# Designing an antibody Fv against an ArsR family regulator

This site poses a problem of mixed chemistry: acidic and basic side chains lie close to nonpolar ones, across helices, strands and loops. A binder must cover the greasy surfaces while giving any charge it buries a partner. The target is an ArsR family transcriptional regulator from Pseudomonadota, or possibly one domain of it. All structures and binding effects described here come from prediction, not laboratory measurement.

Target sequence: MQTEPQLQEVLHALANRHRLMIIRWLADPKAHFPIQRDGDLTEDGVCVSFITDKTGLSQPTVTTHMQVLAKAGLVIPTRIKNWVYYRLNDAVAEQFLGELGALLRRS

Starting Fv: VH: QVQLQETGGGLVQPGGSMKISCVTSGFTLSKYWMSWVRQSPGKGLEWVAEIFNKRHKYTTYYAPSVKGRFTVSRDDSQNMVYLQMNNLRAEDTGIYYCAQSSTEVHGMQYWGQGTTVTVSS VL: DIVLTQTPLTLPVSPGQRATISCRASQSLVNVVFNTLNWYQQKPGQPPKLLVHAASKLASGVPARFSGSGSGTDFTLTIHPVEPEDFATYYCQQDNDYPYTFGGGTKLEIK

HC and LC denote the binder's heavy and light chains, each numbered sequentially. Every step mutates the incumbent, the best design so far, and is judged against it.

## Step 1: LC V32E

What does a glutamate do in place of this CDR-L1 valine?

LC V32E is predicted to boost binding and becomes the incumbent. The valine rests against target T63 and V84. Glutamate keeps both contacts, reaches target V48, and hydrogen-bonds to target T63 and Y86 and, through backbone, to Q67. Its stem plausibly covers nonpolar surface while its carboxylate satisfies the hydroxyls, outweighing the loss of LC N31's packing against target N82.

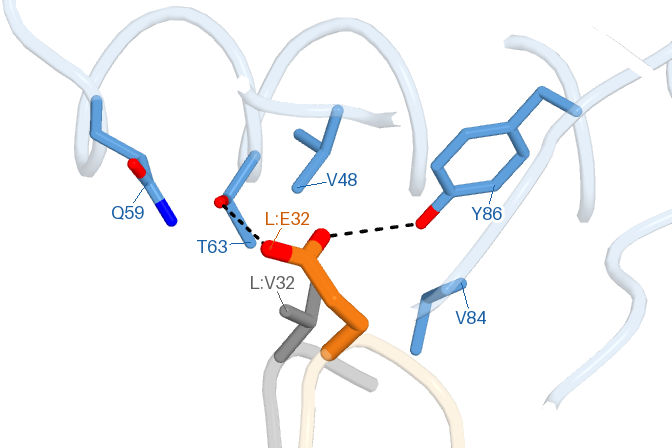
LC V32E near target V48, T63, V84 and Y86, with the old side chain gray, the new one orange and target residues blue. Here and below, any dashes link polar atoms that lie close in one sampled model; only those that persist from model to model count as bonds in the text.

## Step 2: LC N31L+F34L

How does CDR-L1 fare with two leucines?

LC N31L+F34L outperforms in silico and is carried forward. LC L31 trades a hydrogen bond to the backbone of target N82 for packing against R79, N82 and V84. LC L34 keeps only target P77 from phenylalanine's broader footprint. Elsewhere, HC E104 gains a salt bridge to target R87, while HC H106 loses its hydrogen bonds to R79. Better nonpolar coverage at LC 31 may explain the gain, but this step cannot separate the mutations.

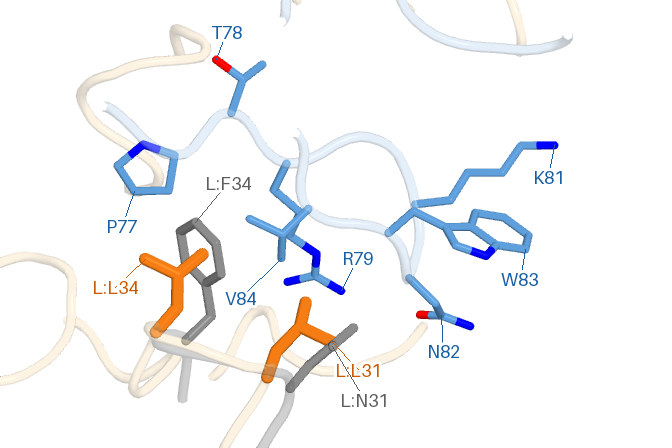
LC N31L+F34L beside target P77, T78, R79, N82 and V84.

## Step 3: LC E32V

What happens when valine returns to this position?

LC E32V is computed to be strongly unfavorable, and the incumbent stays. No reliable pose emerges without the glutamate, which had packed against target V48, V84 and Y86 and hydrogen-bonded to Y86 and Q67. The starting design docks with valine here, so the remodelled loop may depend more heavily on this polar anchor.

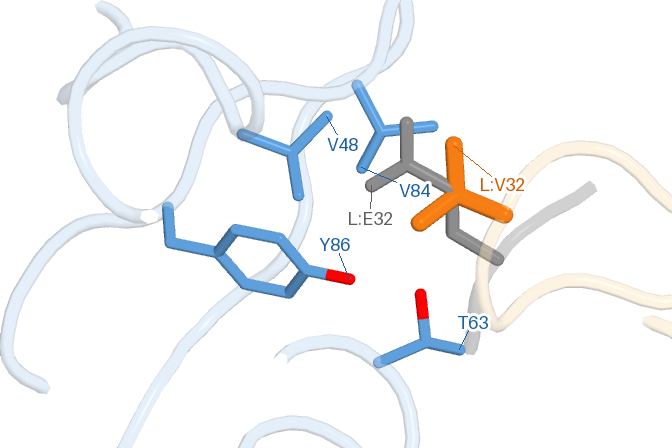
LC E32V among target V48, T63, V84 and Y86.

## Step 4: HC H56K + LC E32Y

What follows from a lysine in CDR-H2 and a tyrosine in CDR-L1?

The pair underperforms badly in silico and is dropped. In the incumbent, HC H56 hydrogen-bonds to target D44 and touches I80, while LC E32 bonds to target Y86. The variant cannot be placed with confidence. Losing the glutamate could suffice, as step 3 suggests, so the lysine's own effect is unknown.

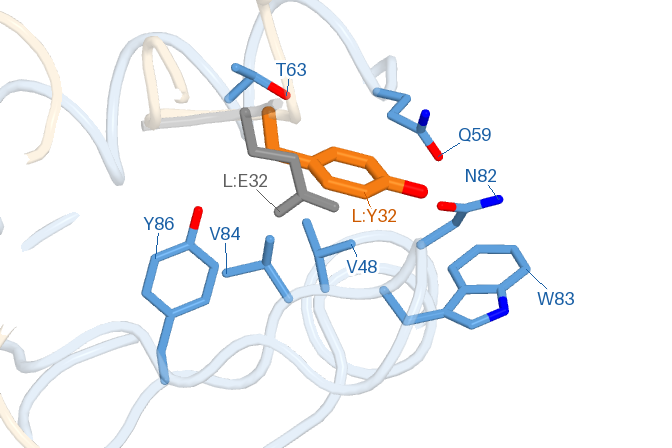
LC E32Y with target V48, Q59, T63, V84 and Y86.

## Step 5: HC F52E + LC V33D

How do two new acids, in CDR-H2 and CDR-L1, affect the design?

They are predicted to diminish binding sharply and are discarded. HC F52 only grazes target I80 and K81 at this stage, but LC V33 nestles among target M66, Q67, A70, P77 and Y86. The variant has no trustworthy pose. Stripping water from an aspartate in that largely nonpolar patch is probably costly, though either mutation could be responsible.

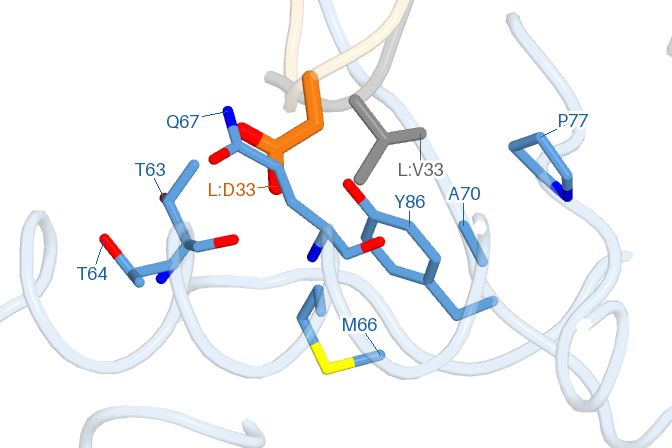
LC V33D, laid onto the earlier design's pose, near target M66, Q67, A70, P77 and Y86.

## Step 6: HC T103Q + LC Y98D

What comes of a glutamine in CDR-H3 and an aspartate in CDR-L3?

The combination is computed to be favorable and becomes the incumbent. HC Q103 keeps threonine's contact with target T78 and adds hydrogen bonds to D44 and the R79 backbone. LC D98 replaces a tyrosine that had no persistent contact and forms a salt bridge with target K81. HC E50 and LC Y100 also engage that lysine, although LC N96 loses a backbone hydrogen bond to target R79. Both mutations find polar partners, so either may contribute.

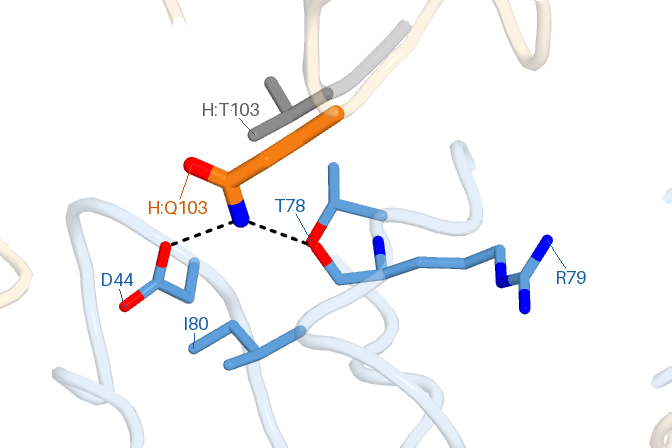
HC T103Q beside target D44, T78, R79 and I80.

## Step 7: HC R55Y + LC D98Y

What do tyrosines do at these CDR-H2 and CDR-L3 positions?

Together they underperform severely in silico and are not kept. The incumbent pairs HC R55 with target D44 and LC D98 with target K81. Neutral rings can form neither salt bridge, which may explain why no dependable pose remains. The two effects cannot be separated here.

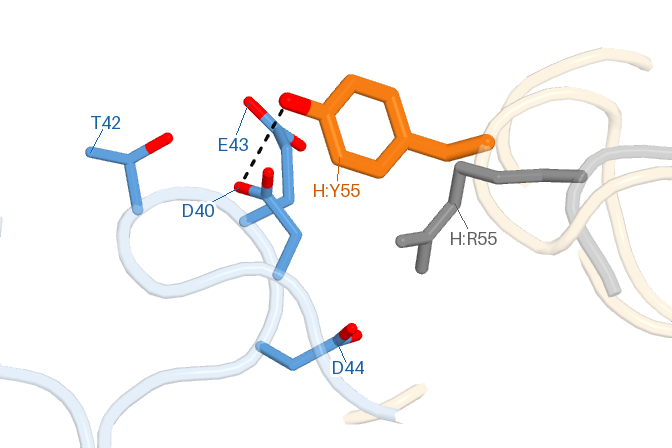
HC R55Y near target D40, E43 and D44.

## Step 8: HC R55M + LC E32K

How does the design respond to methionine in CDR-H2 and lysine in CDR-L1?

This pair is computed to be highly unfavorable, leaving the incumbent in place. Methionine lacks the charge that HC R55 offers target D44, and lysine cannot accept a hydrogen bond from target Y86 as LC E32 can. Either change might undo the interface, but the predicted placement is too uncertain to show how.

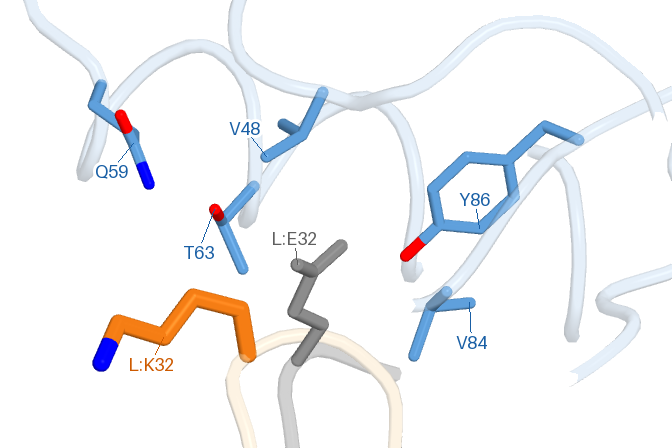
LC E32K, laid onto the earlier design's pose, with target V48, T63, V84 and Y86.

## Step 9: HC W33Y

What does a smaller aromatic ring do in CDR-H1?

HC W33Y is predicted to leave binding about unchanged, so tryptophan stays. Tryptophan leans on target I80, whereas tyrosine only brushes R79 and I80. LC N96 regains its backbone hydrogen bond to target R79, perhaps offsetting the thinner packing.

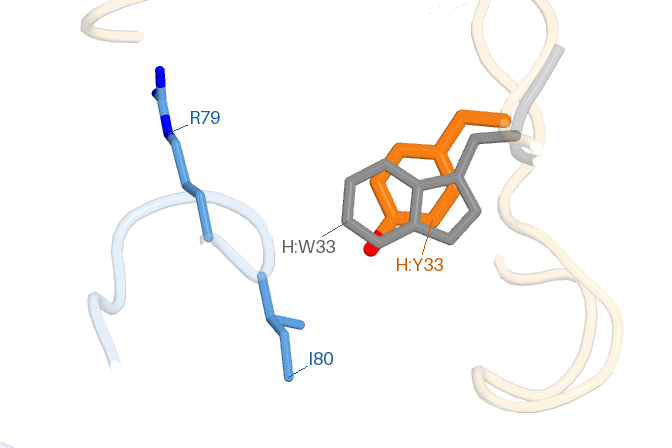
HC W33Y beside target R79 and I80.

## Step 10: LC L31D

What happens with aspartate in place of this CDR-L1 leucine?

LC L31D is predicted to diminish binding greatly and is rejected. Leucine covers target R79, N82 and V84, while the aspartate variant finds no convincing pose. A nearby arginine does not guarantee a useful salt bridge: this position probably meets the nonpolar stem of target R79 along with V84, a setting that tolerates neutral asparagine better than a charge.

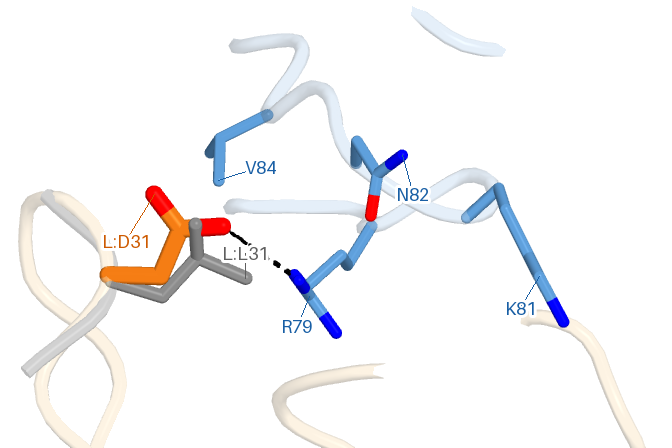
LC L31D near target R79, K81, N82 and V84.

## Step 11: LC V33G

What is the effect of removing this CDR-L1 side chain?

LC V33G underperforms in silico, and valine is retained. Its contacts with target M66, Q67, A70, P77 and Y86 shrink to a faint touch on Q67. LC L34 also loses target P77, and the HC E104 bridge to target R87 disappears. New contacts elsewhere, including HC R55 with target E43, apparently cannot repay the lost packing, and glycine may also loosen the loop.

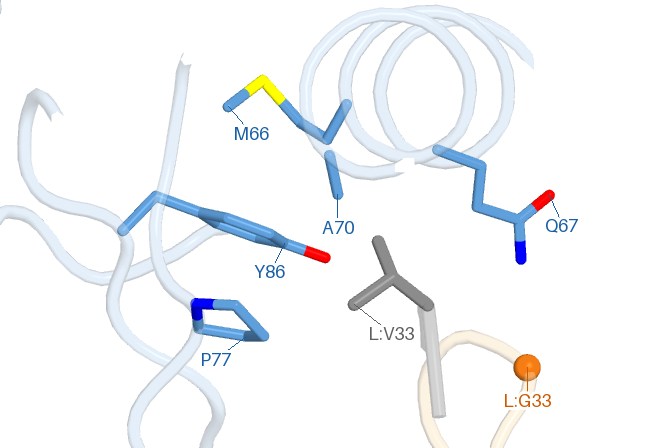
LC V33G facing target M66, Q67, A70, P77 and Y86.

## Step 12: LC D98L

How does leucine compare with aspartate in CDR-L3?

LC D98L is computed to be unfavorable and is set aside. The salt bridge to target K81 vanishes, and leucine finds no lasting contact. HC E50 and F52 also let go of that lysine, and HC Q103 loses target D44. This single mutation suggests that the aspartate helps organize a wider network.

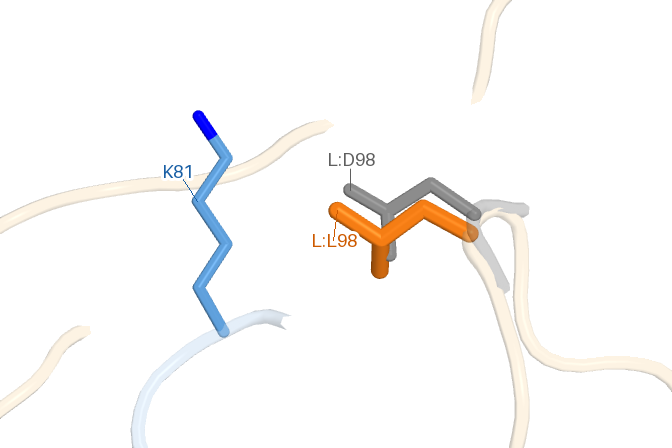
LC D98L near target K81.

## Step 13: HC F52W+R55S

What results from enlarging one CDR-H2 residue and shortening another?

HC F52W+R55S is predicted to diminish binding, so the incumbent stands. HC W52 touches target I80 as well as K81, but HC S55 gives up the salt bridge to target D44 and scarcely reaches E43. HC Q103 also loses a hydrogen bond to the target R79 backbone. The missing charge is a plausible cause, although tryptophan is not tested alone.

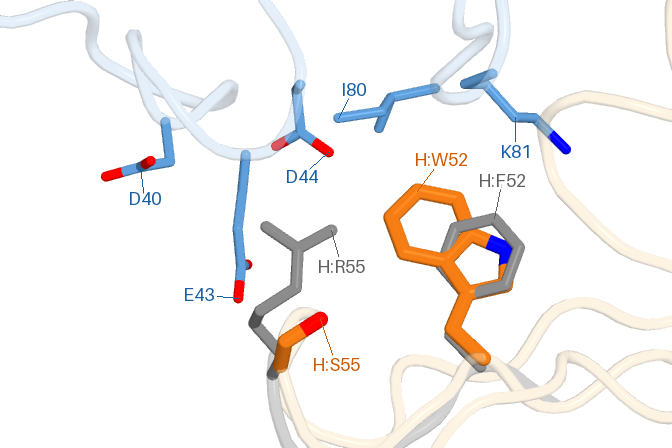
HC F52W+R55S with target E43, D44, I80 and K81.

## Step 14: HC R55N

How does asparagine fare at this CDR-H2 position?

HC R55N underperforms in silico and is not adopted. A hydrogen bond to target E43 replaces the salt bridge to D44, and HC Q103 again loses a bond to the target R79 backbone. With this position isolated, the acidic loop appears to prefer a long, positive side chain, consistent with the tyrosine, methionine and serine variants.

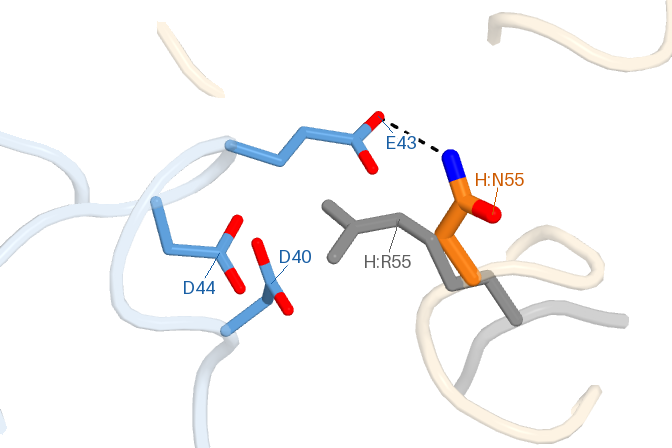
HC R55N near target D40, E43 and D44.

## Step 15: LC L34F

What happens when phenylalanine returns to CDR-L1?

LC L34F is predicted to boost binding and becomes the incumbent. Leucine touches target P77 and R79, while the broader ring also covers T78 and V84. HC R55 adds a salt bridge to target E43 and HC Q103 gains contacts with T78 and I80, though HC E104 loses R87. The flat ring seems to fit the strand surface better. This suggests that LC N31L drove the gain in step 2, although the background has since changed.

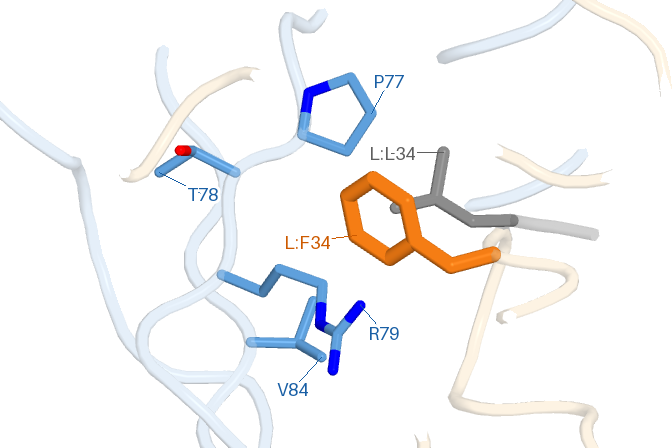
LC L34F against target P77, T78, R79 and V84.

## Step 16: HC H106Q+G107A

What do these neighboring mutations do in CDR-H3?

HC H106Q+G107A performs about level with the incumbent in silico and is not carried forward. Like histidine, glutamine lies against target R79, but it hydrogen-bonds to the backbone of R79 instead of K81. HC Q103 meanwhile loses its R79 packing and a hydrogen bond there, and neither residue at HC 107 holds a contact. The loop seems merely to redistribute its interactions.

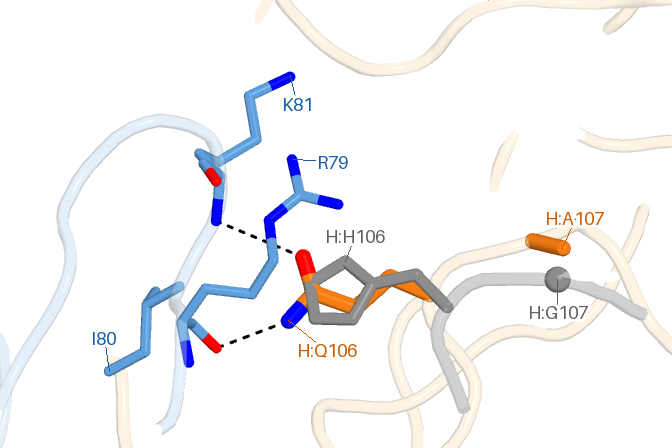
HC H106Q+G107A beside target R79, I80 and K81.

## Step 17: LC D98M

How does methionine serve at this CDR-L3 position?

LC D98M is computed to be unfavorable, and aspartate stays. Methionine forfeits the salt bridge to target K81 and makes no stable contact. HC W33 and H106 pick up packing against the lysine, while HC Y61 loses it. As with leucine, nonpolar bulk seems a poor substitute for complementary charge.

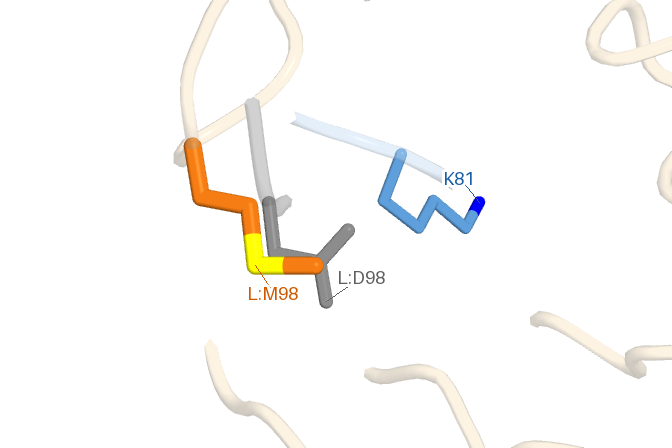
LC D98M near target K81.

## The resulting design

The best design overall comes from step 15 and carries HC T103Q and LC N31L+V32E+Y98D. It far outperforms the starting Fv in silico, and its predicted interface is moderately confident.

Final Fv: VH: QVQLQETGGGLVQPGGSMKISCVTSGFTLSKYWMSWVRQSPGKGLEWVAEIFNKRHKYTTYYAPSVKGRFTVSRDDSQNMVYLQMNNLRAEDTGIYYCAQSSQEVHGMQYWGQGTTVTVSS VL: DIVLTQTPLTLPVSPGQRATISCRASQSLVLEVFNTLNWYQQKPGQPPKLLVHAASKLASGVPARFSGSGSGTDFTLTIHPVEPEDFATYYCQQDNDDPYTFGGGTKLEIK

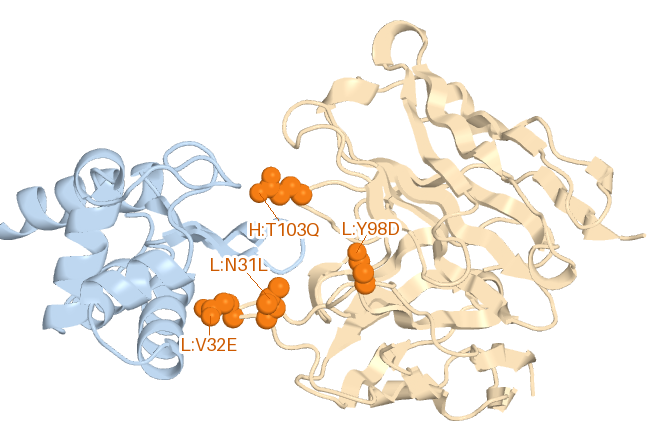
The whole final complex, with the target pale blue, the binder pale orange and side chains that differ from the start as orange spheres.

## What this target wants from a binder

The predictions favor a CDR-L1 that combines close packing with one polar anchor. That means leucine at LC 31 against target R79 and V84, valine at LC 33 against Q67, P77 and Y86, and phenylalanine at LC 34 across P77 to R79. Among them, glutamate at LC 32 hydrogen-bonds to target T63 and Y86.

They also favor matched charges: aspartate at LC 98 for target K81, supported by HC E50, and arginine at HC 55 for target E43 and D44. LC D95 pairs with target R79 and HC Q103 bonds to target D44, T78 and R79, though neither is tested alone. HC 33, 106 and 107 appear to tolerate the modest changes tried.

The predictions argue against replacing LC E32, neutralizing HC 55 or LC 98, stripping the side chain from LC 33, and placing an acid at LC 31 or, less certainly, LC 33.